Mutating a nanobody against a Mut7-C domain-containing protein

The starting design is a nanobody of 119 residues that lays its CDR3 loop along a strand of the target, a ubiquitin Mut7-C domain-containing protein from Sporomusaceae (the sequence may be one domain of it). The structures and binding effects described here are plausible, but all are computed and none is measured.

Target sequence: MVIEVRLFAELKKYAPSSTSGVLAVDVSESILVKELLEELEILESEVGSIKVNGHACDVRYALDDGDRIDLLPTKNN

Starting nanobody: QVQLQESGGGLVQAGGSLRLSCAASGIISAKYRMAWYRQTPGKQRERIAIIRPDGSVDYVDSVKGRFTISRDDAKNTMYLQMNSLIPEDTAVYYCNLKDFRGNRLRIFWGRGTQVTVSS

Numbering is sequential along each chain and follows no antibody scheme. In CDR3, binder Asn103 and Leu105 form backbone hydrogen bonds with target Ala24, and Leu105 also with Asp26, much as neighbouring strands pair in a sheet. Binder Ile107 rests against Glu39 on a target helix. Salt bridges surround this core, linking binder Arg33 and Arg47 to target Glu41, binder Arg45 to Glu29, binder Lys98 to Glu39 and binder Arg104 to Asp26. Each round mutates the working design, the best so far, and is compared with it.

The first round changes Phe100 to Trp in CDR3, which is predicted to make the nanobody bind no differently. Phenylalanine has no steady contact, whereas the larger indole reaches a hydrophobic patch formed by target Pro16, Leu23 and Leu40. Salt bridges rearrange too, with binder Lys98 losing its link to target Glu39 and binder Arg33 gaining one. The added packing brings no net benefit, and the starting design stays.

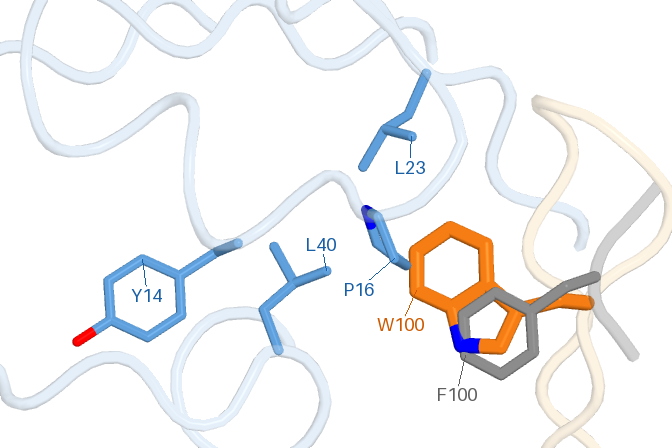
Phe100 to Trp beside target Tyr14, Pro16, Leu23 and Leu40, with the old side chain gray, the new one orange and target residues blue. Here and below, any dashes link polar atoms that lie close in one sampled model; the description keeps to bonds found in a majority of the models.

With Arg104 changed to Pro, also in CDR3, the binder is expected to prove equivalent. The salt bridge to target Asp26 gives way to packing against Ala24 and Asp26, and binder Asn103 loses its backbone bond to Ala24. The salt bridge appears dispensable, although new framework contacts may compensate. Proline is not kept.

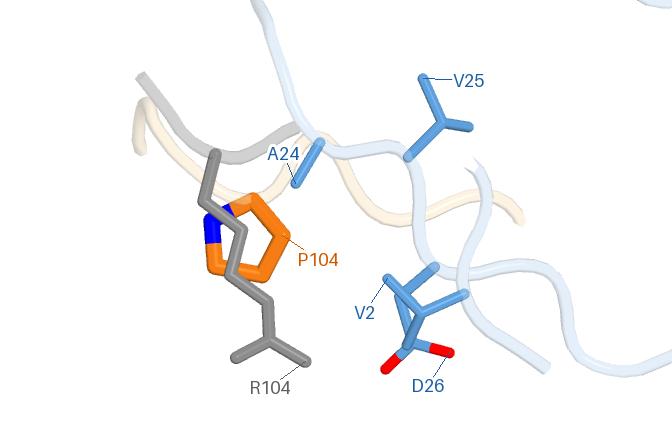
Arg104 to Pro with target Val2, Ala24, Val25 and Asp26.

The next round models Phe100 to Trp together with Arg104 to Thr, and the pair appears to enhance binding. Tryptophan again covers the hydrophobic patch, threonine sits against target Ala24, and binder Asn103 gains a hydrogen bond to the backbone of target Val22. Threonine is β-branched and suits an extended chain, which may help here. Tryptophan alone was neutral and threonine is not tested alone, so the gain belongs to the pair. Both enter the working design.

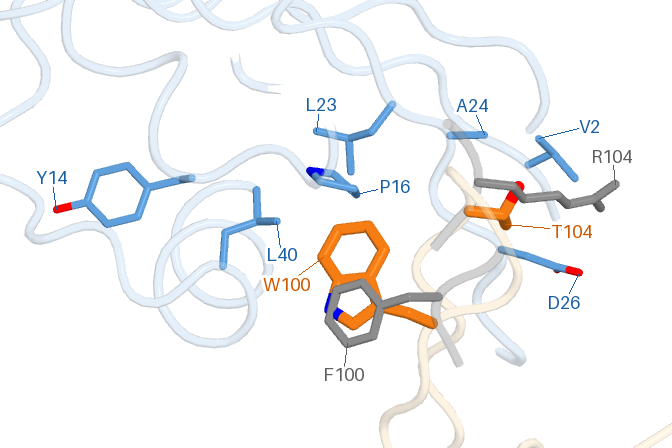
Phe100 to Trp and Arg104 to Thr with target Val2, Tyr14, Pro16, Leu23, Ala24, Asp26 and Leu40.

Changing Phe108 to Leu, at the end of CDR3, makes no difference to predicted binding. Either side chain only grazes target Ser28, so the ring probably contributes little to the interface. Phenylalanine stays.

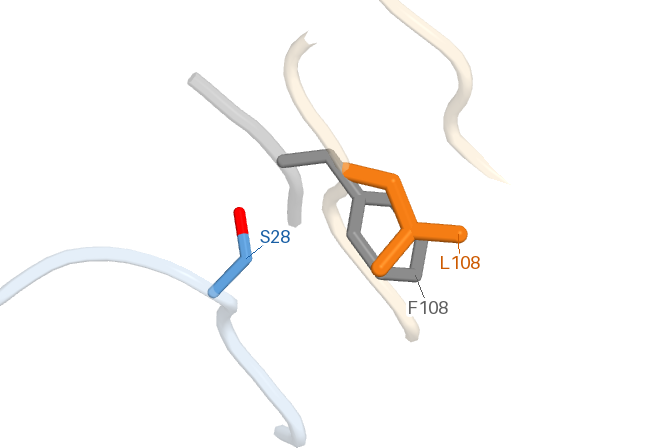
Phe108 to Leu near target Ser28.

With Asn103 to Met and Ile107 to Asn installed, the binder is predicted to be far inferior. It no longer settles into a reliable pose, so its contacts cannot be read. In the working design, Asn103 bonds to the target strand and Ile107 lies against target Val25, Val27 and Glu39. A polar amide would suit those valines poorly, but the two effects cannot be separated, and both mutations are dropped.

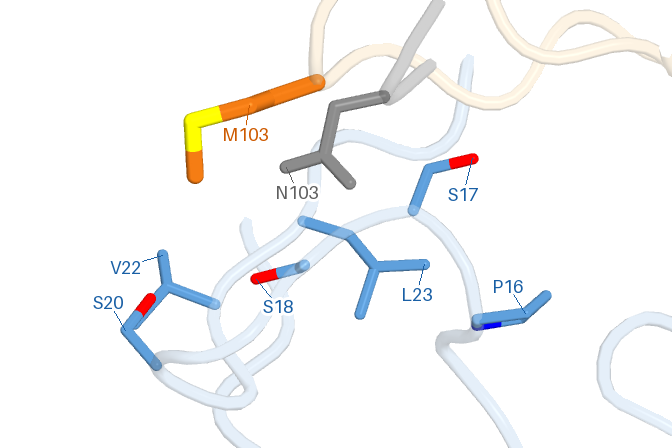
Asn103 to Met, one of the two mutations, with target Pro16, Ser17, Ser18, Ser20, Val22 and Leu23.

Modelled next is Leu105 to Ile, and it appears to impair binding. Leucine pairs with the target strand through its backbone while its side chain meets target Val25 and Leu40. Isoleucine is just as hydrophobic but branches closer to the backbone. The variant has no dependable placement, which leaves the cause unclear, and leucine is retained.

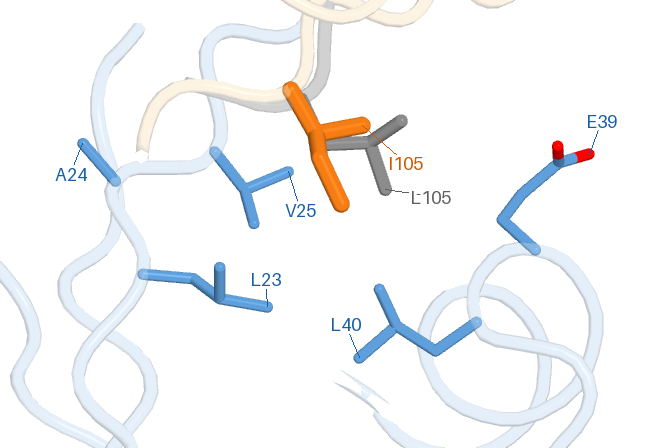
Leu105 to Ile with target Leu23, Ala24, Val25, Glu39 and Leu40.

Thr104 to Gly with Ile107 to Met makes the nanobody bind far worse in the prediction, again without a trustworthy pose. Glycine removes the side chain that touches target Ala24 and loosens the backbone, while methionine puts a flexible chain where a compact one meets target Val25 and Val27. Either could unsettle the strand pairing, and neither is carried forward.

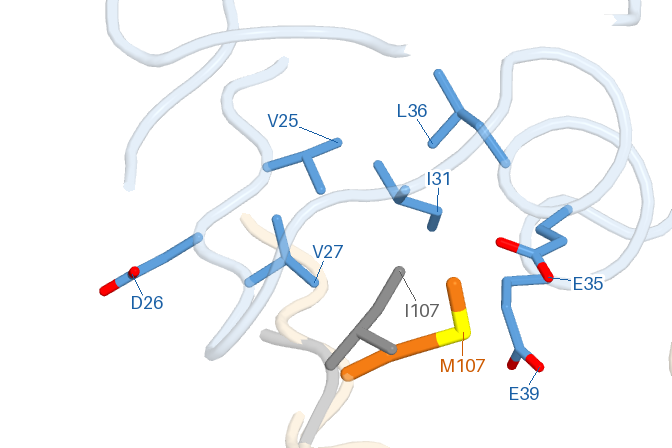
Ile107 to Met, laid onto the earlier design's pose, with target Val25, Asp26, Val27, Ile31, Glu35, Leu36 and Glu39.

With Arg33 changed to Lys in CDR1, the binder is expected to be superior. The positive charge remains, but its salt bridge moves from target Glu39 to Glu41. Binder Asn96 and Leu105 gain contact with Glu39, while binder Lys98 loses its bond to that residue's backbone. The smaller head group may share out these neighbouring acids more comfortably. Lys33 joins the working design.

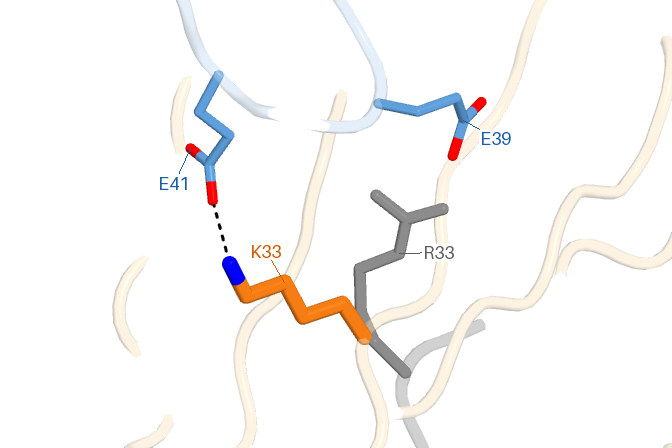
Arg33 to Lys with target Glu39 and Glu41.

The following model carries Lys98 to Arg in CDR3, which appears to enhance binding. Arginine keeps the packing and salt bridge with target Glu39 and adds a hydrogen bond to its backbone, while binder Ile50 comes against target Glu41. Since the charge is unchanged, the gain probably reflects how Glu39 is hydrogen bonded. Arg98 is adopted.

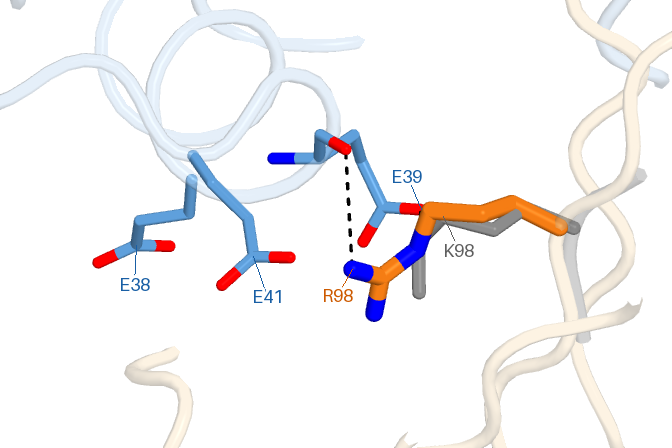
Lys98 to Arg with target Glu38, Glu39 and Glu41.

Changing Ile107 to Leu makes predicted binding far worse. Leucine touches the same target residues, Val25, Val27 and Glu39, and keeps the backbone bond to Asp26. Elsewhere, the salt bridge of binder Arg98 shifts from target Glu39 to Glu41, and binder Ile50 loses contact. These changes hardly explain so large a loss, but isoleucine's exact shape or its preference for strands may matter. It stays.

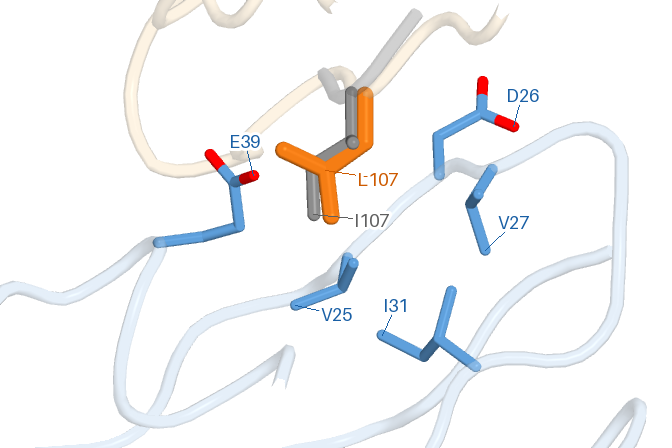
Ile107 to Leu with target Val25, Asp26, Val27, Ile31 and Glu39.

With Leu105 to Ile installed again, now alongside Lys33 and Arg98, the binder is predicted to be equivalent. The backbone pairing holds, and the side chain trades target Glu39 and Leu40 for Leu23 and Val25. The earlier penalty therefore seems to depend on the surrounding sequence. Leucine remains.

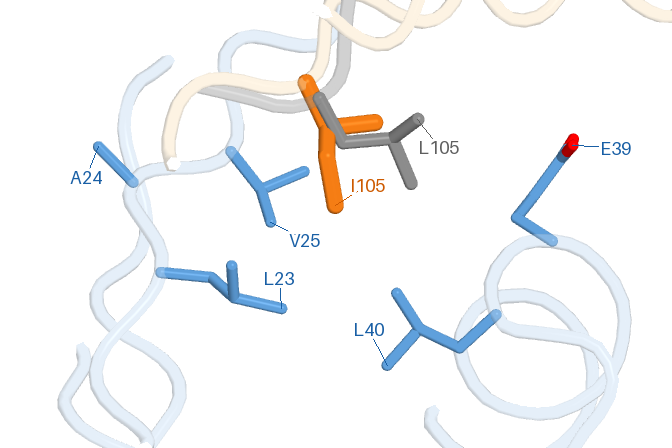
Leu105 to Ile with target Leu23, Ala24, Val25, Glu39 and Leu40.

Modelled next is the reversion of Trp100 to Phe, which appears to leave binding unaffected. In this background phenylalanine reaches target Pro16 and Leu23, though not Leu40. A smaller aromatic ring seems sufficient, in line with the first round, but the working design keeps tryptophan.

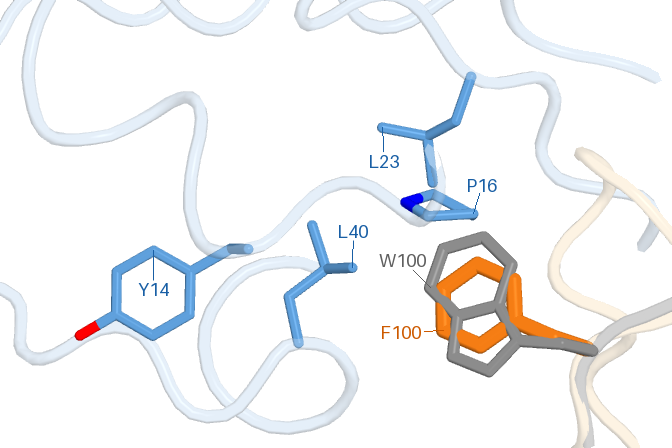
Trp100 to Phe with target Tyr14, Pro16, Leu23 and Leu40.

Changing Trp100 to Leu makes the nanobody bind worse in the model. Leucine only brushes target Tyr14, Pro16 and Leu23. Nearby, binder Asn103 turns from target Val22 and Leu23 towards Ser18, and binder Thr104 leaves Ala24. Hydrophobicity alone seems insufficient, and a broad ring may help hold this part of the loop in place. The mutation is discarded.

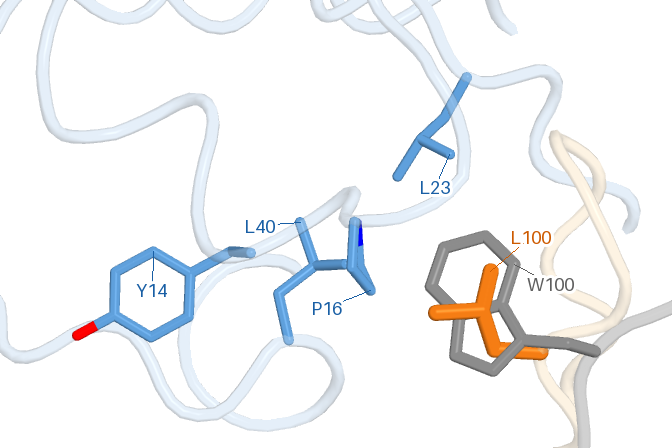
Trp100 to Leu with target Tyr14, Pro16, Leu23 and Leu40.

With Arg98 changed to Ser, the binder is predicted to prove superior. Serine gives up the salt bridge and packing with target Glu39 for a simple hydrogen bond, and binder Lys33 takes over the bond to the Glu39 backbone. Position 98 thus need not be charged. A small hydroxyl may satisfy the glutamate while leaving room for Lys33. Ser98 enters the working design.

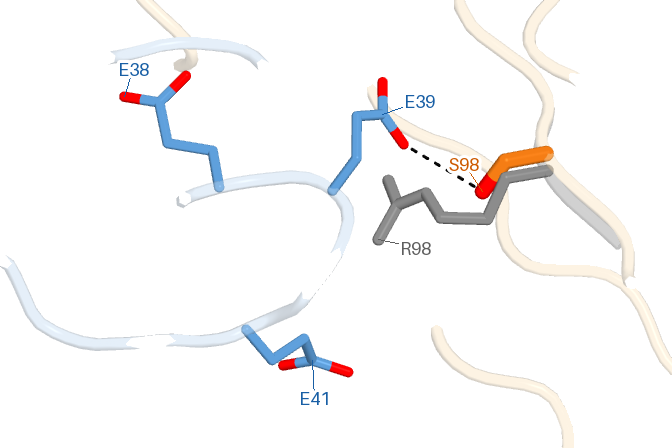
Arg98 to Ser with target Glu38, Glu39 and Glu41.

Leu105 to Ile is modelled once more, now beside Ser98, and appears to leave binding unchanged. Isoleucine preserves the backbone bonds and the contacts with target Glu39 and Leu40, and also touches Val25. Either isomer seems to fit this background, and leucine is kept.

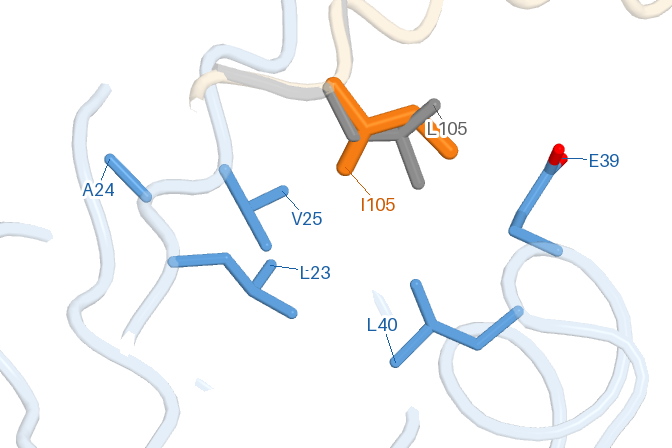
Leu105 to Ile with target Leu23, Ala24, Val25, Glu39 and Leu40.

Changing Asn103 to Gln makes no difference to expected binding. The longer amide loses the bond to target Val22 and the contact with Leu23, resting against Pro16 instead. The backbone bond to target Ala24, which needs no particular side chain, survives. Asparagine stays.

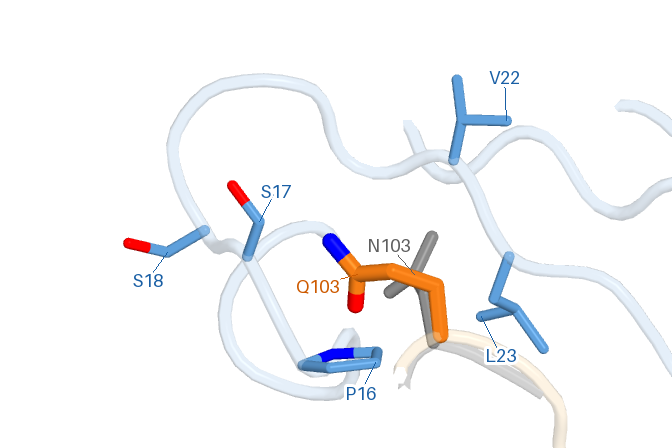
Asn103 to Gln with target Pro16, Ser17, Ser18, Val22 and Leu23.

With Trp100 to Gly and Ile107 to Val installed, the binder is predicted to be inferior. Glycine leaves the hydrophobic patch uncovered, and binder Asn103 and Thr104 shift as they did with Leu100. Valine keeps its backbone pairing and touches target Val27 and Glu39, but not Val25. Both mutations remove packing, so the loss cannot be assigned to either, and both are dropped.

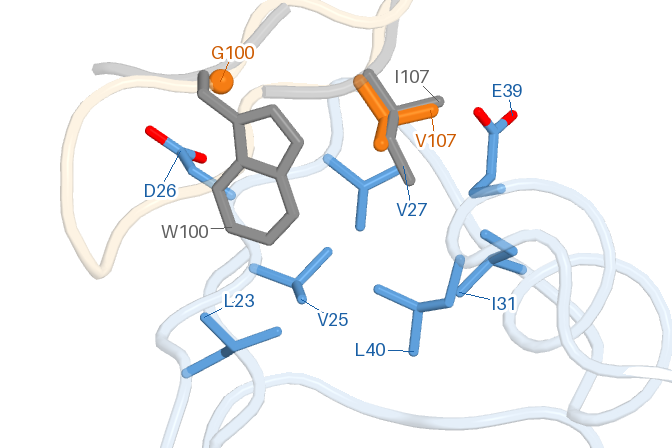
Trp100 to Gly and Ile107 to Val with target Leu23, Val25, Asp26, Val27, Ile31, Glu39 and Leu40.

The next model carries Asn103 to Phe, which appears to leave binding unaffected and is not kept. Like glutamine, phenylalanine leans on target Pro16 and retains the backbone bond to Ala24. Such tolerance suggests that Ile107 to Asn was the more damaging partner of Asn103 to Met, though neither was tested alone.

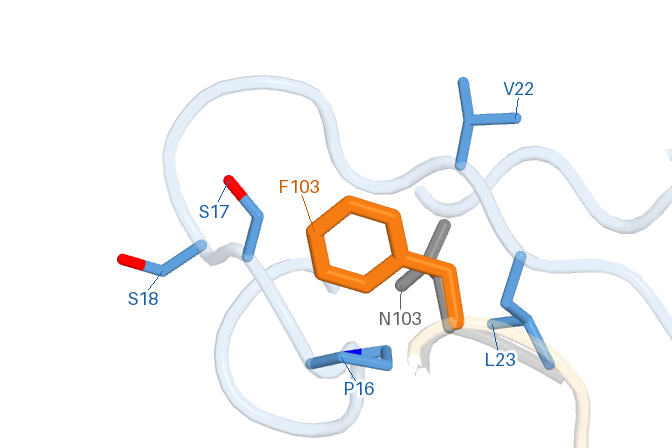
Asn103 to Phe with target Pro16, Ser17, Ser18, Val22 and Leu23.

Thr104 to Gln with Arg106 to Thr makes predicted binding worse. Glutamine still touches target Ala24, and position 106 only skims target Asp26 before and after. However, binder Asn103 loses target Val22 and Leu23, and binder Leu105 loses Glu39. Losing β-branching at 104 or a positive charge near an acidic surface could contribute, but the round cannot distinguish them. Neither mutation is kept.

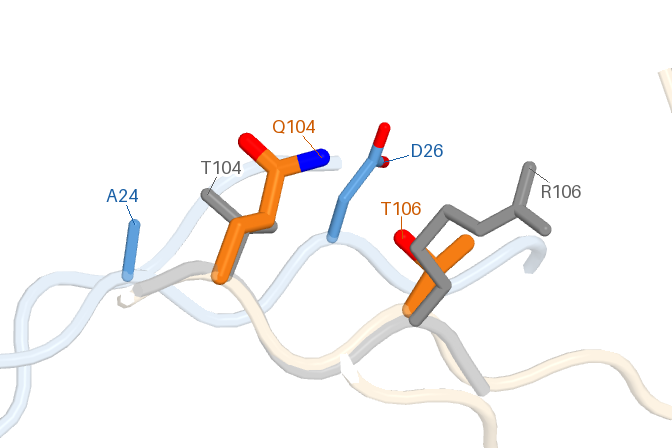
Thr104 to Gln and Arg106 to Thr with target Ala24 and Asp26.

The best design overall is therefore the one reached with Ser98. It differs from the start by Arg33 to Lys, Lys98 to Ser, Phe100 to Trp and Arg104 to Thr, and is predicted to bind far better, with a confidently modelled interface.

Final nanobody: QVQLQESGGGLVQAGGSLRLSCAASGIISAKYKMAWYRQTPGKQRERIAIIRPDGSVDYVDSVKGRFTISRDDAKNTMYLQMNSLIPEDTAVYYCNLSDWRGNTLRIFWGRGTQVTVSS

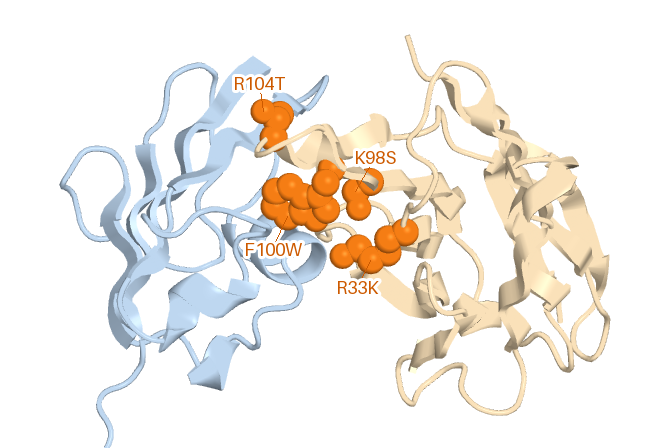
The whole final complex, with the target pale blue, the binder pale orange and the side chains that differ from the start as orange spheres.

Against this target, the predictions favor a CDR3 whose backbone pairs with target Ala24 and Asp26 through binder positions 103, 105 and 107. Position 107 is best left as isoleucine, against target Val25, Val27 and Glu39, since every variant that replaced it fared worse. Position 105 suits leucine, with isoleucine tolerated in the later backgrounds, and position 103 accepts quite different side chains. Position 100 calls for an aromatic ring over target Pro16 and Leu23, and the favored design combines tryptophan there with threonine at 104.

At the acidic edge of the site, the predictions favor binder Lys33 pairing with target Glu41, and small polar residues, binder Asn96 and Ser98, hydrogen bonding to target Glu39. Binder Arg45 and Arg52 supply further salt bridges, though neither was varied. The models argue against even the conservative leucine at 107, against losing the ring at 100 and against replacing Thr104 and Arg106 together with glutamine and threonine. They also warn against assuming that an acidic residue is always best met with a positive charge.